# Substitutions in a minibinder directed at adenylyl-sulfate kinase

The starting design was a 69-residue minibinder whose three helices lay against a largely helical face of adenylyl-sulfate kinase. All structures and binding effects described here were predicted from computer-generated models, not measured.

Target sequence: MNNGNSNNGFVVWLTGLPGTGKSTISAELTKIFQEKGFCTETMDGDEIRKGLSADLGFTKEDRQEHARRVAFVSKLLARNGVAVNVALISPYRSFREHARNEIENFVEVYVKTPLEVCMERDPKGLYAKAQQGEITDLTGYQDTYEEPLNPEVVIDTCDTTPEGAAETIVSKLDELGYFSN

Starting design: MDFDEEYMEKMMKGMLDGFDKYMDADQAKFIVKFLERIVGKINDKEDKEFLKKMLRYLKKRLAKKMKKK

The binder's first helix covered the target's Arg69 and Phe72, its second ran from the target's Gly51 towards Glu41 and Leu77, and the following loop and third helix met the target's Leu76, Arg79 and Asn80. At each step, a script altered the best design so far, termed the parent sequence.

## 1. Positions 34 and 47

With arginine in place of Phe34 and leucine in place of Asp47, the binder was predicted to bind far more loosely. Phe34 had rested on the target's Met43 and Ile48, while Asp47 had formed a salt bridge with target Arg79 and a hydrogen bond with Asn80. The variant could not be placed reliably, so any explanation is tentative, but each substitution reversed the character of its position.

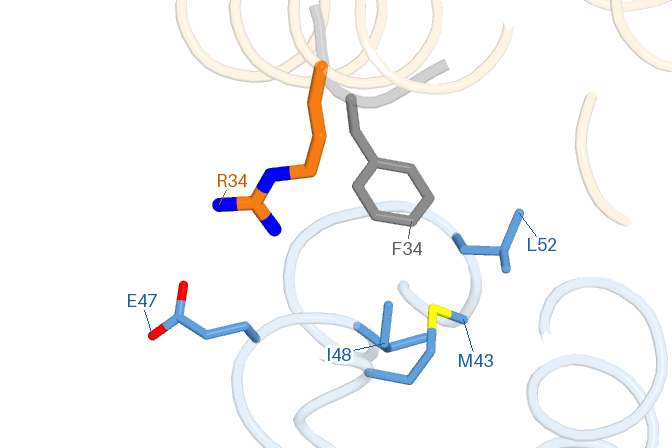
Arg34 near target Met43 and Ile48, with the variant superimposed on the parent's pose (old side chain gray, new orange, target residues blue). Throughout, dashed lines are the polar contacts of just the one model drawn; the discussion ignores those that don't recur across predictions.

## 2. Positions 42 and 43

When phenylalanine stood in place of Ile42 and serine in place of Asn43, the predicted hold loosened. Both loop positions kept their contacts, but the binder's Asp47 and Leu51 no longer packed against target Leu76. The larger ring may have displaced the third helix.

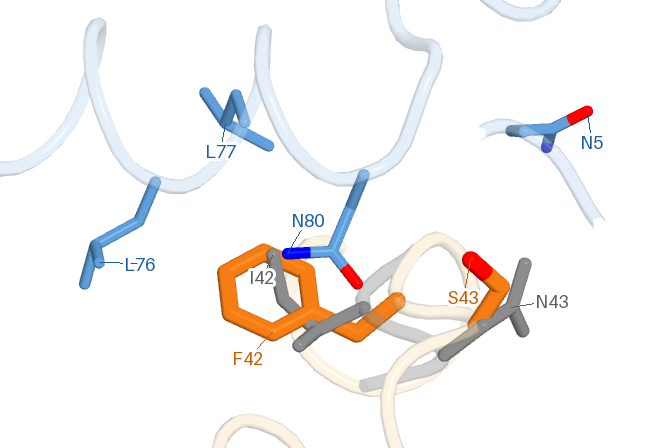
Phe42 and Ser43 beside target Leu76, Leu77 and Asn80.

## 3. Position 7

As a result of glutamate in place of Tyr7, predicted affinity was gained, and the variant became the parent sequence. The first-helix tyrosine had engaged the target's Glu65, Arg68, Arg69 and Phe72, whereas glutamate merely lay near the like-charged target Glu102. Removing the ring perhaps let the binder settle differently, since its Met15, Gln27 and Phe34 now reached target Arg69, Ala54 and Val73, respectively.

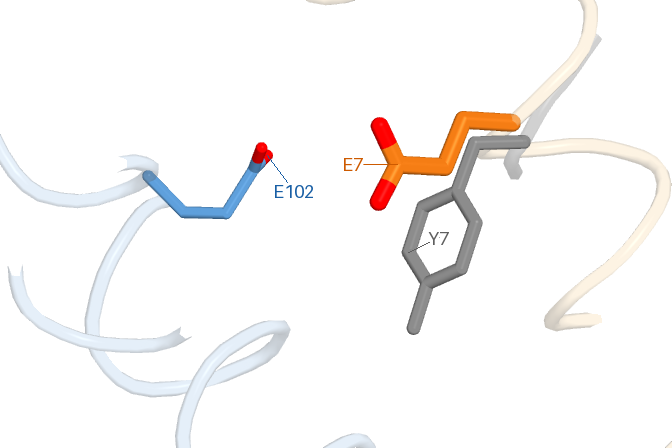
Glu7 and target Glu102, with the Tyr7 binder superimposed on the variant's pose.

## 4. Positions 37, 38 and 41

The form with lysine in place of Arg37, leucine in place of Ile38 and phenylalanine in place of Lys41 gripped far less tightly in the model. On the second helix, Lys37 preserved a salt bridge to target Glu41, but Leu38 lost its packing there. Phe41 gained nonpolar contacts while giving up lysine's bridge to that glutamate and its hydrogen bond to the target's Thr40 backbone, possibly a poor exchange.

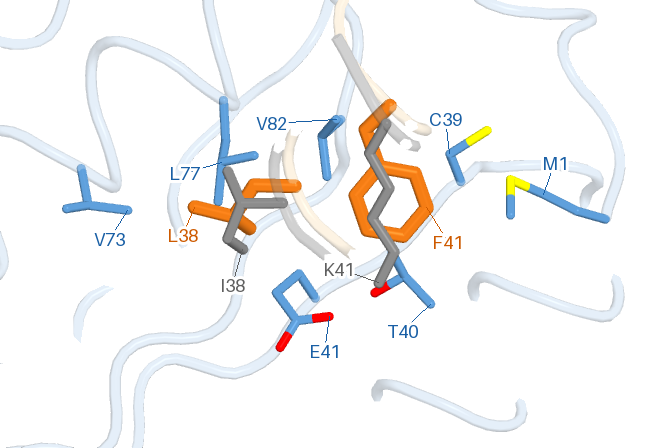
Phe41 and Leu38 among target Cys39, Glu41, Leu77 and Val82.

## 5. Position 44

With glutamate in place of Asp44, the binder was expected to bind much as before, and the parent sequence was retained. This loop residue hydrogen-bonded to target Asn80 through its backbone, which the longer side chain left intact while adding some packing.

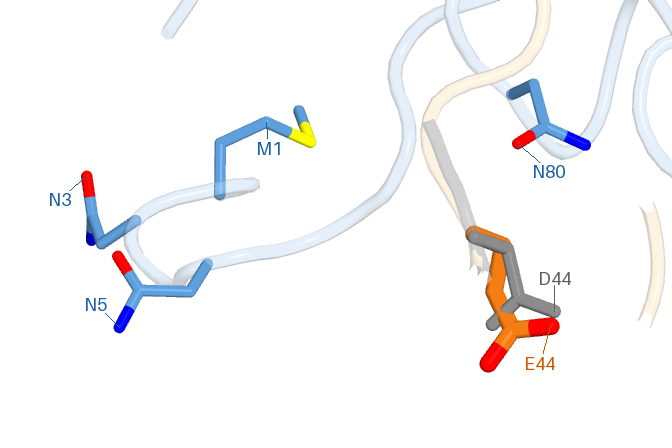
Glu44 beside target Asn80.

## 6. Positions 15 and 38

Given leucine in place of Met15 and phenylalanine in place of Ile38, the modelled hold loosened. Leu15 still touched target Leu52 but, being shorter, apparently fell short of Arg69. Phe38 reached target Val73 while the binder's Phe34 lost it, suggesting crowding between the rings.

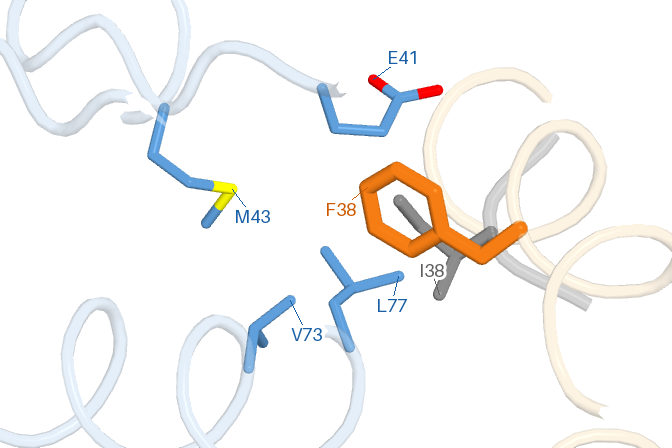
Phe38 among target Glu41, Met43, Val73 and Leu77.

## 7. Positions 7, 45 and 51

Following histidine in place of Glu7, leucine in place of Lys45 and serine in place of Leu51, much predicted affinity was lost. Neither His7 nor Leu45 made lasting contact. Ser51 only grazed target Leu76, which leucine had covered, and the binder's neighbouring Phe50 left target Phe72. Weaker nonpolar packing by the third helix was a plausible cause.

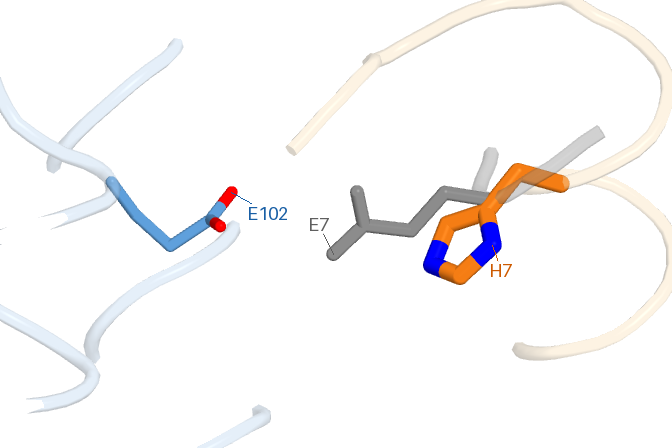
His7 shown with target Glu102.

## 8. Positions 3 and 43

The form with glutamate in place of Phe3 and lysine in place of Asn43 was predicted to grip less tightly. Position 3 had no stable target contact before or after, and Lys43 kept the backbone hydrogen bond to target Asn80. The contacts did not explain the decline.

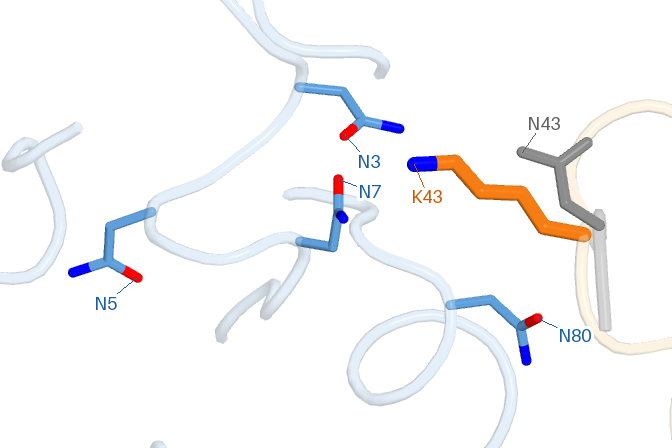
Lys43 near target Asn3, Asn5, Asn7 and Asn80.

## 9. Positions 10 and 30

With aspartate in place of Lys10 and histidine in place of Phe30, the binder was predicted to bind more tightly, and both were carried forward. His30 kept the ring's contact with target Lys50 and added Gly51. Asp10 had no persistent partner yet, although its charge may have suited the basic target surface facing the first helix.

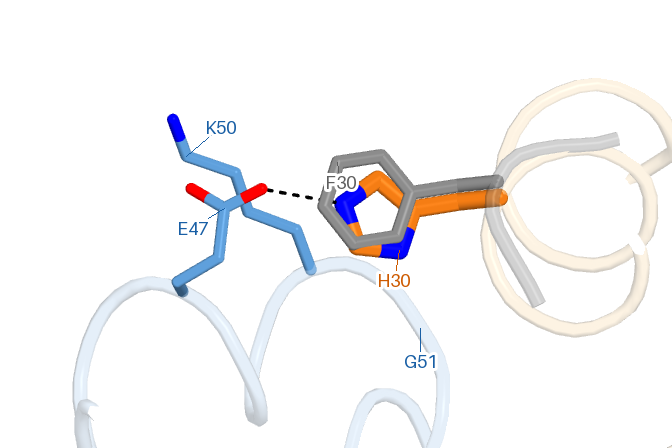
His30 beside target Glu47, Lys50 and Gly51.

## 10. Position 44

When glutamine stood in place of Asp44, the computed hold remained about the same, and the parent sequence stayed. Gln44 kept the backbone bond to target Asn80 and added a hydrogen bond to the target's Arg79 backbone. Neither this bond nor the lost charge appeared to matter much.

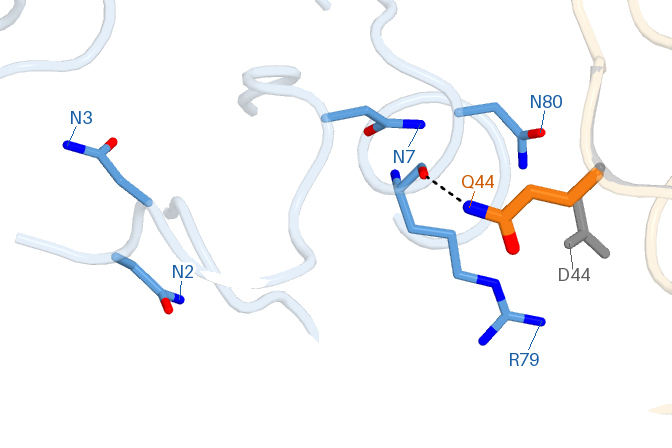
Gln44 beside target Arg79 and Asn80.

## 11. Positions 8 and 13

As a result of lysine in place of Met8 and aspartate in place of Lys13, predicted affinity rose, giving a new parent sequence. Lys8 packed on target Phe72 as methionine had, presumably through its methylene groups, but brought positive charge near target Arg79. Position 13 made no steady contact in either form, so the contacts left the gain unexplained.

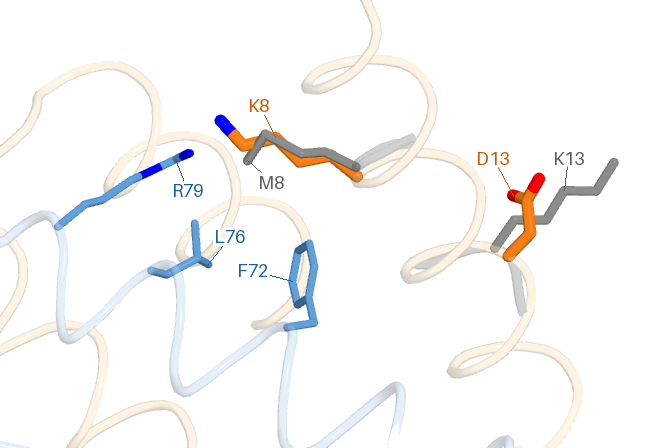
The Lys8 and Asp13 substitutions, with target Phe72, Leu76 and Arg79.

## 12. Positions 18, 31 and 43

The form with alanine in place of Gly18, leucine in place of Ile31 and lysine in place of Asn43 gripped more tightly in the model and became the parent sequence. Ala18 packed against target Asp55, which glycine had scarcely reached, and alanine also generally stabilises helices. Leu31 and Lys43 preserved existing contacts, and the binder's Phe34 gained target Leu52. Lys43 had also appeared in the weaker variant of step 8, so its own contribution remained uncertain.

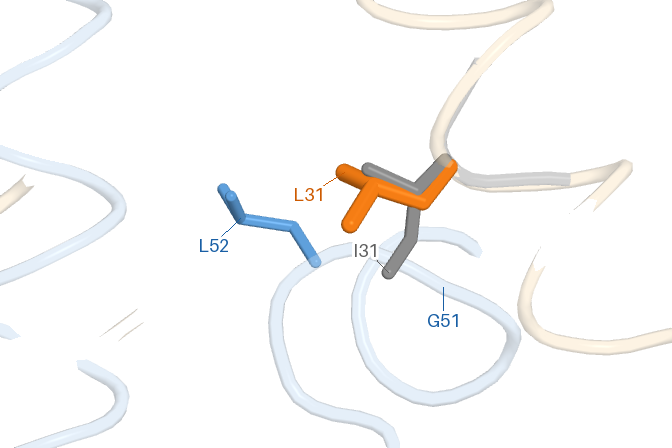
Leu31 against target Gly51 and Leu52.

## 13. Positions 7 and 44

With aspartate in place of Glu7 and glutamate in place of Asp44, predicted binding matched that of the parent sequence, which was kept. Glu7 had by now acquired packing on target Phe72 and a salt bridge with Lys75. The shorter aspartate lost both, suggesting that neither was essential, while Glu44 retained the backbone bond to target Asn80.

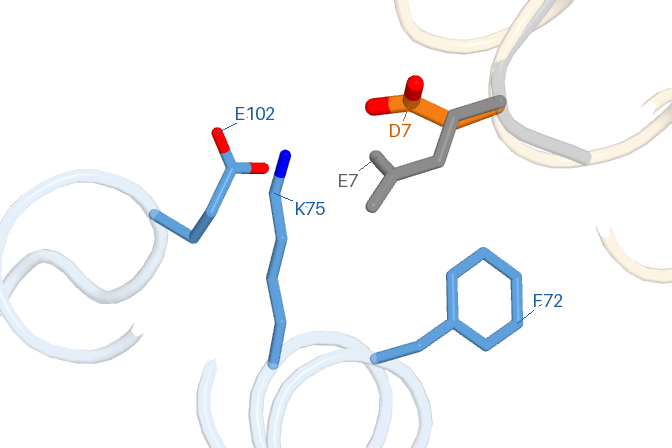
Asp7 with target Phe72, Lys75 and Glu102.

## 14. Positions 30 and 38

Given asparagine in place of His30 and glycine in place of Ile38, the predicted hold loosened. Asn30 traded packing for a hydrogen bond to the target's Lys50 backbone. Gly38 lost target Glu41 and Val73 and only brushed Leu77, and the binder's Ile42, Asp47 and Leu51 all lost their packing on target Leu76. Glycine probably left a gap and may have weakened the helix.

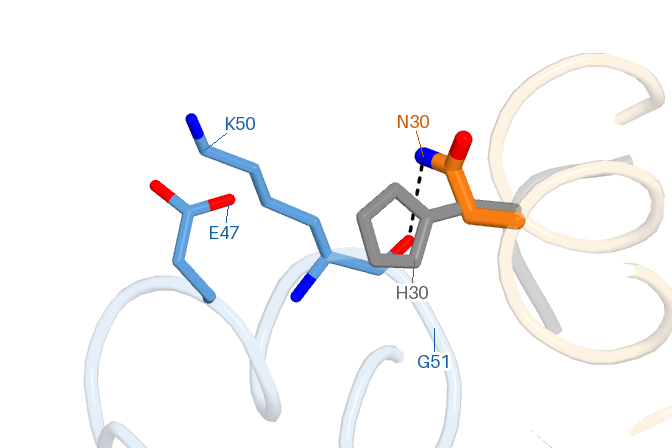
Asn30 beside target Glu47, Lys50 and Gly51.

## 15. Positions 31 and 38

Following glutamine in place of Leu31 and tyrosine in place of Ile38, predicted affinity fell sharply. Both kept their packing partners, and Gln31 added a hydrogen bond to the target's Leu52 backbone. However, the binder's Met15, Gln27 and His30 each lost a contact. Extra bulk and polarity on this largely nonpolar face may have shifted the binder.

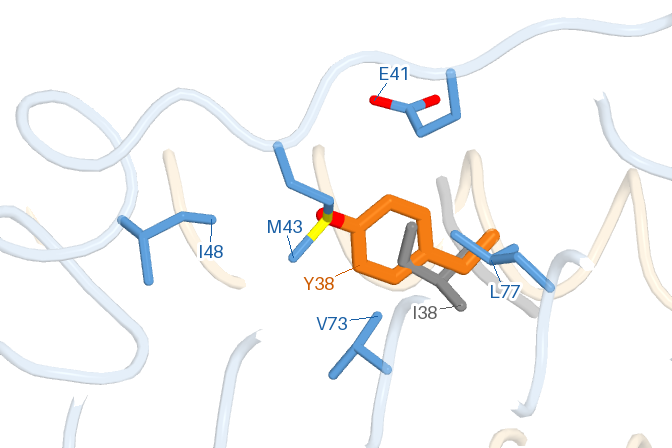
Tyr38 among target Glu41, Met43, Ile48, Val73 and Leu77.

## 16. Position 37

The form with aspartate in place of Arg37 was predicted to grip about as tightly, and was not adopted. The salt bridge to target Glu41 disappeared, as did the packing of binder Lys8 on target Phe72. The bridge therefore seemed dispensable, perhaps because the binder's Lys41 paired with the same glutamate.

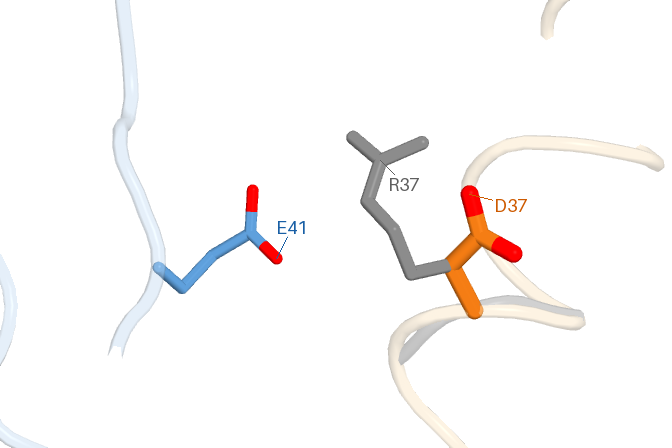
Asp37 and target Glu41.

## The final design and the target's preferences

The best design came from step 12 and combined Glu7, Lys8, Asp10, Asp13, Ala18, His30, Leu31 and Lys43. It was predicted to bind far better than the starting design, with a confidently modelled interface in which Asp10 formed a salt bridge with target Arg68.

Final design: MDFDEEEKEDMMDGMLDAFDKYMDADQAKHLVKFLERIVGKIKDKEDKEFLKKMLRYLKKRLAKKMKKK

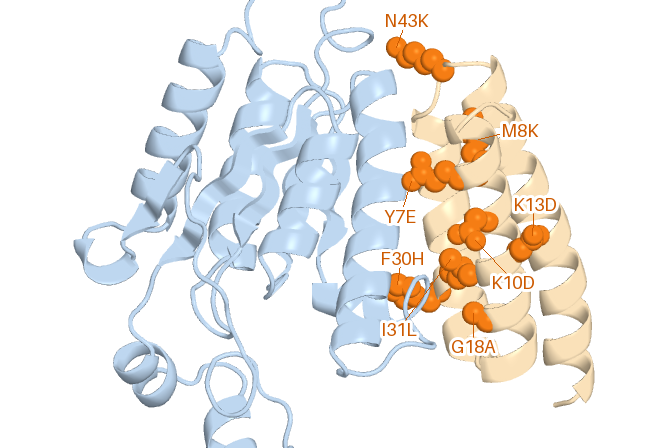
The final complex, with the target pale blue, the binder pale orange and substituted side chains as orange spheres.

The predictions favoured a nonpolar core, with binder Met15, Leu31 and Phe34 around target Leu52, Ile38 and Ile42 on target Leu77, and Leu51 on target Leu76. Around it, they favoured keeping binder Lys41 against target Glu41 and Asp47 against target Arg79 and Asn80, along with alanine at binder position 18 and histidine at 30. An acidic residue was preferred to tyrosine at position 7, while positions 37 and 44 tolerated changes of charge.

The predictions disfavoured polar or charged residues at binder positions 31, 34 and 51, an aromatic ring at 41 or 42, and every replacement tried for Ile38, whether leucine, glycine or aromatic. Because these were all tested alongside other substitutions, they remain inferences, but together they pointed to closely fitting nonpolar side chains bordered by complementary charges.